Fitting a nanobody to a PRD domain-containing protein

An arginine projects from the last helix of the target, a PRD domain-containing protein from Erysipelothrix. It marks one edge of a largely helical site that mixes hydrophobic and charged side chains. The binder is a nanobody. Every structure and binding effect described here is a computer prediction, not a measurement.

Target sequence: MEERLKVLRENNIIDQDVHDYCLNVYEGIIKREGLDSSAAEVLLTHLAMATQRIRNDDVVNAMDDFILDEIKMFADFERVQVLTTEILTDGVVEFPDSEMQFIWLHLSNVLRENGGDN

Starting nanobody: QVQLVESGGGLVQPGGSLRLSCVDSRSLGRYAELNWYRQAPGKERELVAALDYDGLLDYADSVKGRFTISRDNAKNTVYLQMRDLKPEDTAVYYCNLKLFLPSLPSPWGQGTQVTVSS

Folding the sequences together gives this model.
Amino acid sequence: MEERLKVLRENNIIDQDVHDYCLNVYEGIIKREGLDSSAAEVLLTHLAMATQRIRNDDVVNAMDDFILDEIKMFADFERVQVLTTEILTDGVVEFPDSEMQFIWLHLSNVLRENGGDN
Amino acid sequence: QVQLVESGGGLVQPGGSLRLSCVDSRSLGRYAELNWYRQAPGKERELVAALDYDGLLDYADSVKGRFTISRDNAKNTVYLQMRDLKPEDTAVYYCNLKLFLPSLPSPWGQGTQVTVSS
């Protein structure tokens, strides 16, 4: 996890404060919730890339409605929303809805792989 | 309903090249890891290459340096460029979208035959 963020920083793909933000999310939230996995590495890589994209004024298209509907039907969607809010609270940019929805997607994947059998 | 179509296979001599294509008619690549698999007769299907929307790449050790995965988002197409082909590369090649929502089906194509023979 830390090595992936270090590579992105060393290649100037993300700024130092974006790197530090994502590392704090890993150490403070991902580890606390017991979600450290390969899916969590994908989430954190996406978080880093999305944060840098937003800083650079790059726009992503809104998520397709049928994907968004499927995310909202996830039994644990309330936990997805709570964790996403916590992740973004200390962020270095303000996430537009279009980028927040992709955080929901990746975090849904993380939760389903680490305990989605409920 | 089939959502992925592979093409570009054929018969080629050792040392030759082929470019495989996979068209995703539903444009689901933003929500998925795009994978190329292959299956030789009597063998299990094996992962060859993977690409996600943020640009993360993975290759099987047996094809590193010889195969390149890429995509053209305007055409909803993923490519597998194969160079320096060997008889052991003979297989049916399949593309697959592994959606980040495991509750949705991850579609497979019909496959395209690659035969490397003198």
């Amino acid at each position: 996890m830390e090595e992936r963020l270090k590579v992105l920083r060393e290649n100037n793909i993300i700024d130092q404060d974006v790197h530090d933000y994502c590392l704090n999310v890993y150490e403070g939230i991902i580890k606390r919730e017991g979600l450290d996995s390969s899916a969590a590495e994908v989430l954190l890589t996406h978080l880093a890339m999305a944060t840098q994209r937003i800083r650079n004024d790059d726009v992503v298209n809104a998520m397709d409605d049928f994907i968004l509907d499927e995310i909202k039907m996830f039994a644990d969607f309330e936990r997805v929303q709570v964790l996403t809010t916590e992740i973004l609270t200390d962020g270095v940019v303000e996430f537009p809805d279009s980028e927040m929805q992709f955080i929901w997607l990746h975090l849904s994947n993380v939760l389903r792989e680490n305990g989605g059998d409920n | 309903q089939v959502q992925l179509v592979e093409s570009g296979g054929g018969l080629v001599q050792p040392g030759g090249s082929l470019r495989l294509s996979c068209v995703d008619s539903r444009s689901l690549g933003r929500y998925a890891e795009l994978n190329w698999y292959r299956q030789a007769p009597g063998k299990e299907r094996e992962l060859v290459a993977a690409l996600d929307y943020d640009g993360l790449l993975d290759y099987a050790d047996s094809v590193k340096g010889r195969f390149t995965i890429s995509r053209d988002n305007a055409k909803n197409t993923v490519y597998l460029q194969m160079r320096d082909l060997k008889p052991e590369d003979t297989a049916v090649y399949y593309c697959n979208l592994k959606l980040f929502l495991p509750s949705l089906p991850s579609p497979w194509g019909q496959g395209t035959q690659v035969t490397v023979s003198s």

Numbering runs sequentially along each chain, not by an antibody scheme, which makes that arginine target R112. Mutations are always in the binder, whose three binding loops are CDR1, CDR2 and CDR3. Each variant is built from and compared with the working design, the best so far, which at first is the starting nanobody.

1. Problem: CDR1 R26 grazes target F66. In CDR3, F100 rests against target V42, L105, H106 and N109, and L101 against target I67, E70, I71 and L105. Is predicted binding better after R26->P, F100->T and L101->Y? Solution: No, it is worse. P26 has no lasting contact, T100 keeps only target N109, and Y101 meets target I71, L105 and R112. Threonine probably covers too little of the phenylalanine's patch, though any of the mutations could contribute. The working design stays.

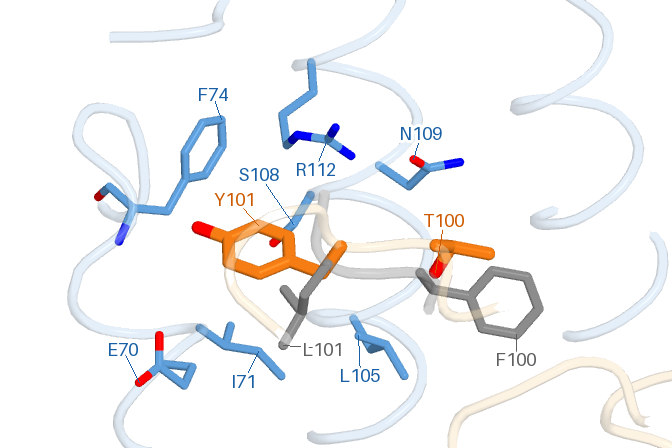
L101->Y and F100->T near target E70, I71, L105, N109 and R112, with old side chains gray, new ones orange and target residues blue. Throughout, dashed lines are the polar contacts of just the one model drawn; the text follows the consensus of the predictions, so the two can differ.

2. Problem: A32 and E33, in CDR1, make no sustained contact with the target. Where does the variant with A32->G and E33->I land in the predictions? Solution: On par, and it is not kept. Neither new residue engages the target. Binder R30, Y53 and L56 gain contact with target N61, H106 and M49, respectively, while binder F100 loses much of its packing. These changes may cancel out.

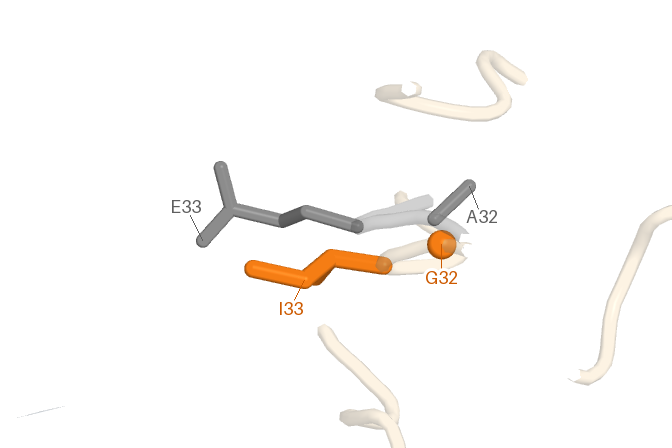
A32->G and E33->I, with no target residue near enough to draw.

3. Problem: CDR1 Y31 nestles among target M63, D64, I67, F102 and L105, hydrogen-bonding to the side chain and backbone of D64. CDR3 L104 leans on target E70. What is the expected binding outcome of Y31->S with L104->F? Solution: Likely much impaired, so the variant is dropped. The model cannot place it reliably, leaving no contacts to read. Serine seems too small to replace the ring, but the effect of L104->F cannot be separated out.

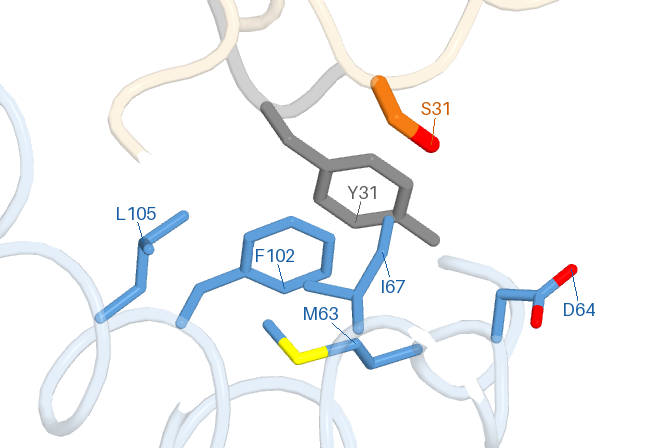
Y31->S beside target M63, D64, I67, F102 and L105.

4. Problem: CDR2 Y53 and CDR3 P105 have no regular target partner, while L101 touches target I67, E70, I71 and L105. After Y53->G, L101->V and P105->E, how well is the binder predicted to bind? Solution: Probably better than before. G53 and E105 stay out of contact. V101 gives up target I71, but its backbone and that of binder L99 now hydrogen-bond to target R112, and binder L56 reaches target M49. A shorter side chain may let CDR3 settle closer, though the credit could be shared. All three mutations enter the working design.

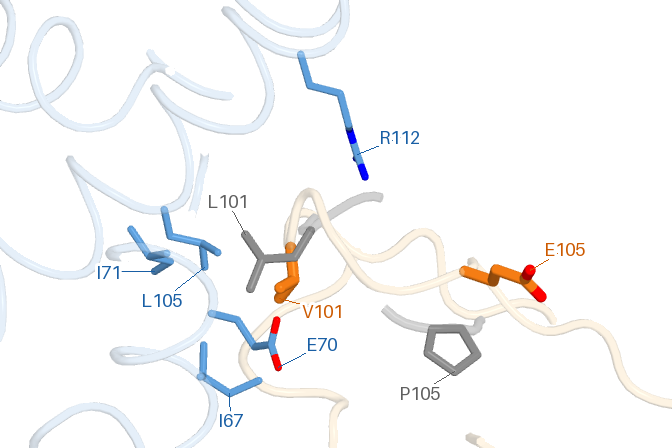
L101->V and P105->E, with target I67, E70, I71, L105 and R112.

5. Problem: CDR3 S103 hydrogen-bonds to target E70. Does S103->N leave predicted binding intact? Solution: Yes, essentially untouched. N103 only brushes target E70, M73, F74 and R112. Binder L104 gains contact with target E70, while binder L56 leaves target M49 and the backbone of binder P102 loses a bond to target R112. The serine's hydrogen bond appears dispensable, but with nothing gained overall, S103 stays.

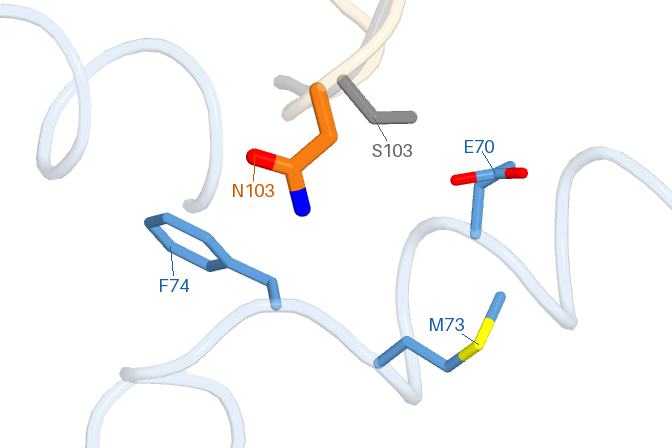
S103->N near target E70, M73 and F74.

6. Problem: V101 sits against target I67, E70 and L105, its backbone bonded to target R112. True or false: V101->T changes predicted binding very little. Solution: False; it deteriorates. T101 keeps target I67 and E70 but loses L105, and the backbone bonds from binder positions 99 and 101 to target R112 disappear. Threonine has nearly valine's shape, with a hydroxyl replacing a methyl, so polarity is the likely trouble on this greasy patch. Valine is retained.

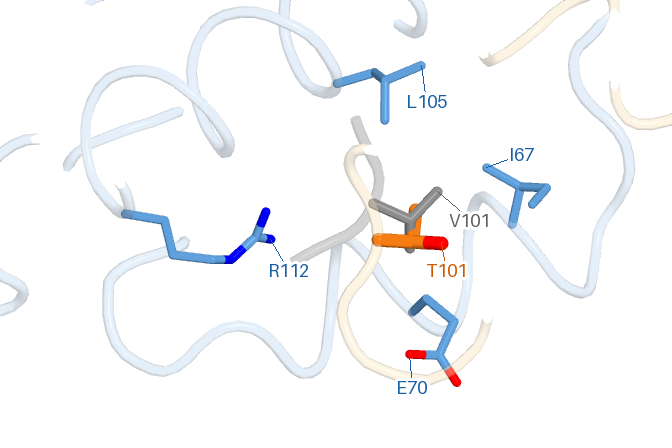
V101->T with target I67, E70, L105 and R112.

7. Problem: Neither CDR1 E33 nor CDR3 S106 keeps hold of the target. Is binding expected to be better after E33->I and S106->D? Solution: Better, yes. The contacts do not explain it: neither new residue engages the target, and binder L56 loses target M49. An effect on loop shape is possible, and neither mutation can claim it alone. Both join the working design.

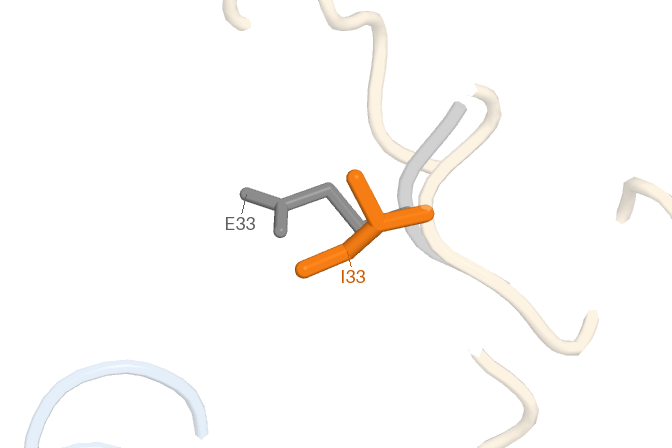
E33->I, with no target residue within drawing range.

8. Problem: Y31 lies among target M63, I67, F102 and L105 and bonds to target D64, while F100 covers target V42, L105, H106 and N109. Where do the predictions put Y31->R with F100->L? Solution: Far below the working design, which stands. The binder shifts position. R31 touches target M63 and F102 and bonds to the backbone of A62, but does not pair with D64. L100 keeps target L105 and makes a backbone bond to N109, and binder R30 loses target N61 and A62. Removing both aromatic rings probably unseats the loops.

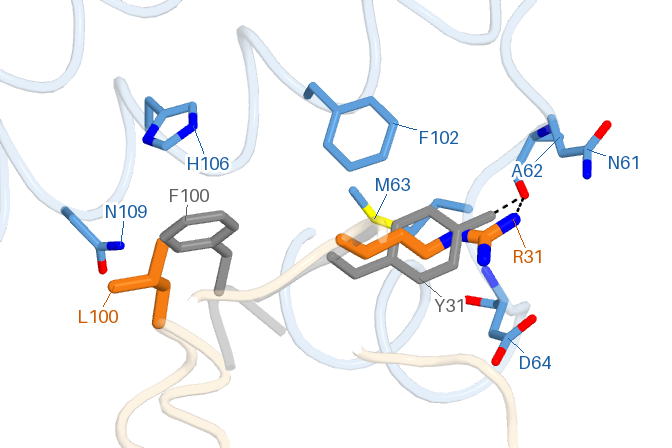
Y31->R and F100->L in superimposed models, with target A62, M63, D64, F102, H106 and N109.

9. Problem: CDR1 A32 still has no persistent target contact. What is the expected outcome of A32->G alone? Solution: Likely improved, and this becomes the working design. G32 does not engage the target either, but binder L56 regains target M49. Glycine permits backbone angles that alanine disfavors, which may ease the fit. Since it brought no gain alongside E33->I in variant 2, its value seems to depend on the surrounding sequence.

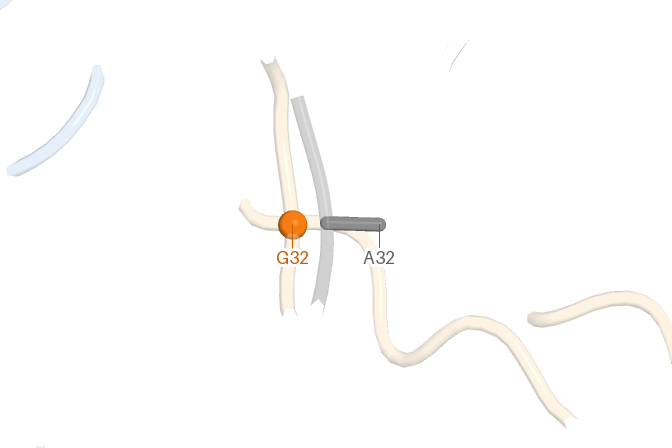
A32->G, with no target residue close enough to show.

10. Problem: V101 now contacts target I67 and E70, with its backbone bonded to target R112. After V101->L restores the original residue, how well is the binder expected to bind? Solution: Probably less well than before. L101 adds target L105, but both it and binder L99 lose their backbone bonds to target R112, and binder P102 leaves target F74 and S108. The longer side chain probably props the loop away. This isolates valine's advantage over leucine, and valine stays.

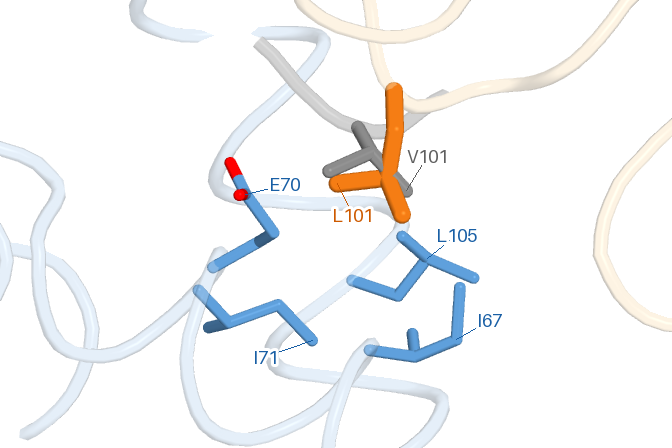
V101->L beside target I67, E70, I71 and L105.

11. Problem: CDR1 R26 only skims target F66. Does R26->Q leave modelled binding intact? Solution: Yes, practically unchanged. Q26 forms no lasting contact, which suggests that neither the charge nor the glancing touch matters much here. The working design keeps R26.

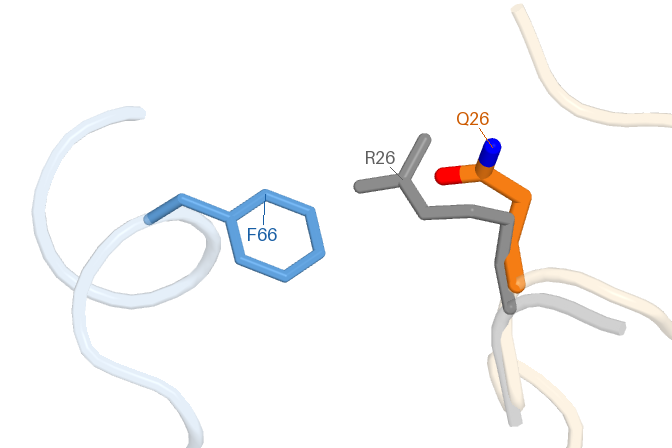
R26->Q near target F66.

12. Problem: CDR2 G53 has no stable target contact, while V101 meets target I67, E70 and R112. True or false: G53->Y with V101->L changes predicted binding very little. Solution: False; it gets worse, and both are discarded. Y53 finds no partner. L101 touches target I67 and L105 without the bond to R112, binder P102 loses target S108, and binder L56 trades target M49 for R4. Leucine alone was already unfavorable, so this says little about position 53.

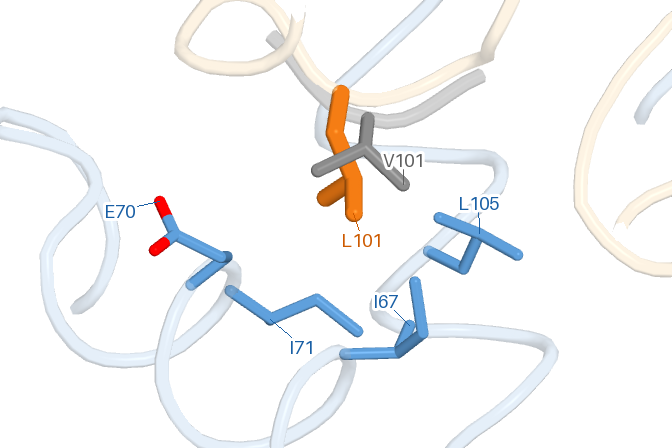
V101->L with target I67, E70, I71 and L105.

13. Problem: The ring of F100 spans target V42, L105, H106 and N109. Is predicted binding better after F100->D? Solution: No, it is worse, so F100 remains. D100 keeps only target L105 and a backbone bond to N109. Binder L28, Y31 and L99 also lose their links to target F66, L105 and R112, respectively. A short, charged side chain probably cannot cover this partly hydrophobic surface, in keeping with the coverage lost by threonine and leucine.

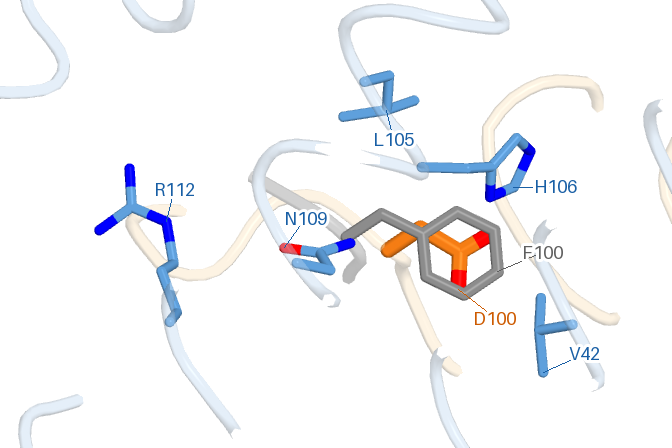
F100->D among target V42, L105, H106, N109 and R112.

14. Problem: CDR1 L34 does not consistently touch the target, and S103 bonds to target E70. Where does the variant with L34->T and S103->N land in the predictions? Solution: Level with the working design, which is unchanged. T34 stays clear, N103 grazes target E70 and R112, and binder P102 loses its packing against target R112. Again, position 103 appears to tolerate another small polar residue.

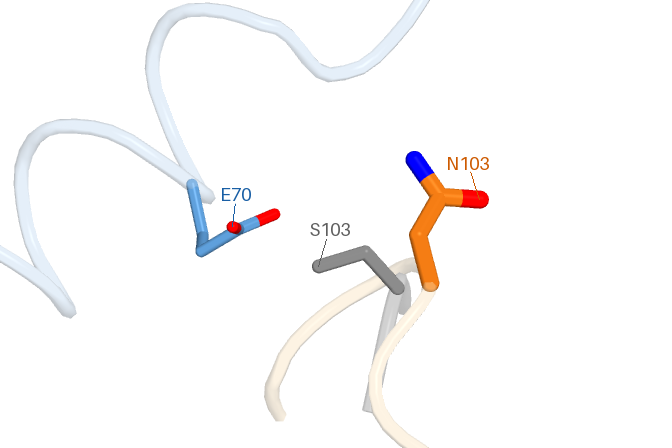
S103->N beside target E70.

15. Problem: Y31 fills its niche by target M63, D64, I67, F102 and L105. In CDR3, the backbone of L99 bonds to target R112, and L104 lightly touches target I67 and R112. What is the expected outcome of Y31->R, L99->I and L104->Y? Solution: Likely severely impaired, and none is kept. No trustworthy bound arrangement emerges. Losing the tyrosine is a plausible cause, as in variants 3 and 8, but the CDR3 mutations may add to it.

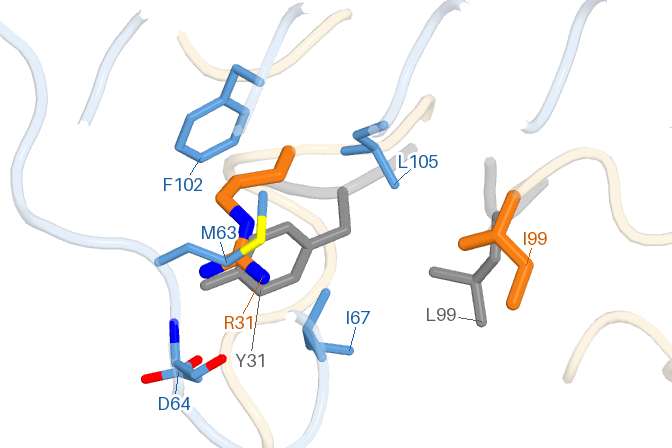
Y31->R and L99->I overlaid on the working design, with target M63, D64, I67, F102 and L105.

16. Problem: CDR1 R30 touches target N61 and F102 and hydrogen-bonds to the backbone of target N61 and A62. CDR2 D54 bonds to target H46, touches M49 and forms a salt bridge with R53. After R30->I and D54->F, how well is the binder predicted to bind? Solution: Probably far less well. I30 just reaches target F102, F54 merely rests on target H46, and binder L56 loses target M49. These hydrophobic side chains cannot supply the polar bonds, which likely explains the drop, though their shares are unknown. Both are set aside.

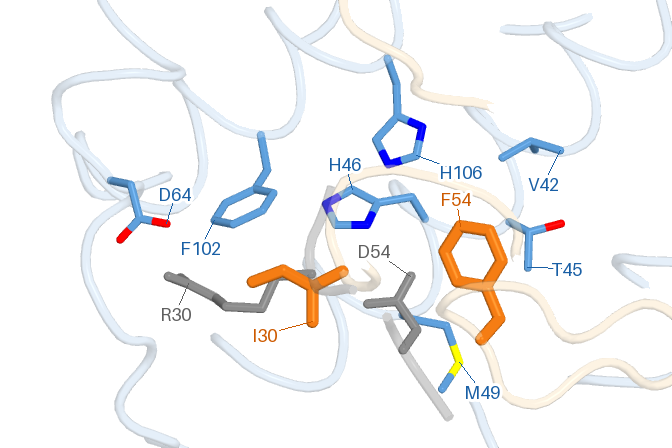
D54->F and R30->I, with target T45, H46, M49, D64 and F102.

17. Problem: R30 holds the target loop at N61 and A62 and touches target F102. CDR3 P102 lies against target F74, S108 and R112. Do R30->S and P102->F leave predicted binding intact? Solution: No, they impair it greatly, and the working design stands. S30 retains only target F102. The binder's new F102 touches only target R112, which loses its bonds to the backbone of binder L99 and V101. Serine probably falls short of the target loop, and removing proline may loosen CDR3; either could dominate.

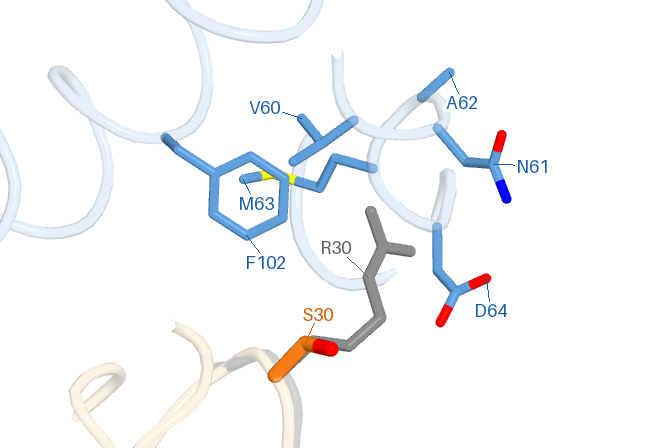
R30->S near target N61, A62, M63, D64 and F102.

18. Problem: Y31 contacts target M63, I67, F102 and L105 and hydrogen-bonds to target D64. True or false: Y31->D changes predicted binding very little. Solution: False; it deteriorates sharply. D31 touches only target I67. Binder R26 gains a salt bridge to target D64, but binder L28, R30 and L99 lose links to target F66, A62 and R112, respectively. Aspartate likely leaves the hydrophobic niche unfilled while placing negative charge near target D64. This single mutation isolates the tyrosine's importance, and Y31 stays.

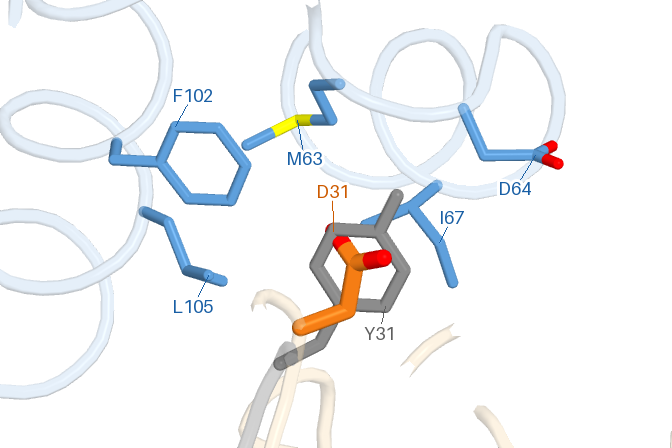
Y31->D among target M63, D64, I67, F102 and L105.

The best design overall is variant 9, carrying A32->G, E33->I, Y53->G, L101->V, P105->E and S106->D. It is predicted to bind far better than the starting nanobody, and its interface is modelled with confidence.

Final nanobody: QVQLVESGGGLVQPGGSLRLSCVDSRSLGRYGILNWYRQAPGKERELVAALDGDGLLDYADSVKGRFTISRDNAKNTVYLQMRDLKPEDTAVYYCNLKLFVPSLEDPWGQGTQVTVSS

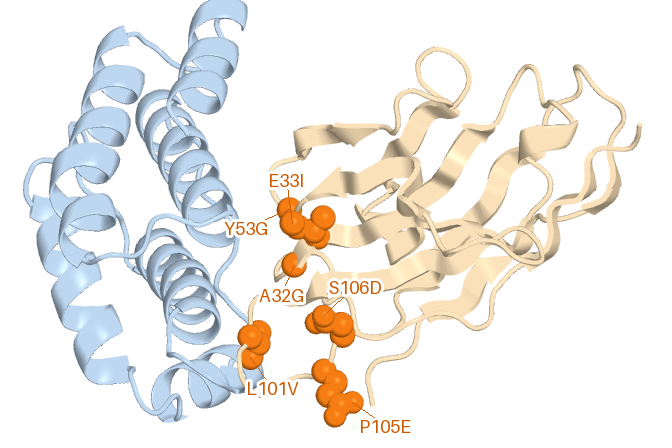
The whole final complex, with the target pale blue, the binder pale orange and side chains that differ from the start as orange spheres.

What does this target want? The predictions favor two aromatic anchors on the binder: tyrosine at 31, which fills the niche by target M63, I67, F102 and L105 while bonding to D64, and phenylalanine at 100, across target V42, L105, H106 and N109. At binder 101 they favor compact, nonpolar valine, which appears to let the CDR3 backbone bond to target R112.

On evidence from combined mutations only, they also favor keeping binder R30 for the backbone of target N61 and A62, binder D54 for target H46 and R53, and binder P102 against target F74, S108 and R112. Binder positions 26 and 103 tolerate the modest polar swaps tried. Residues without direct contacts matter too, with glycine favored at binder 32 in the final sequence context.

The predictions argue against small or charged replacements for either aromatic anchor, a longer or more polar side chain at binder 101, and trading the charges at binder 30 and 54 together for hydrophobic bulk.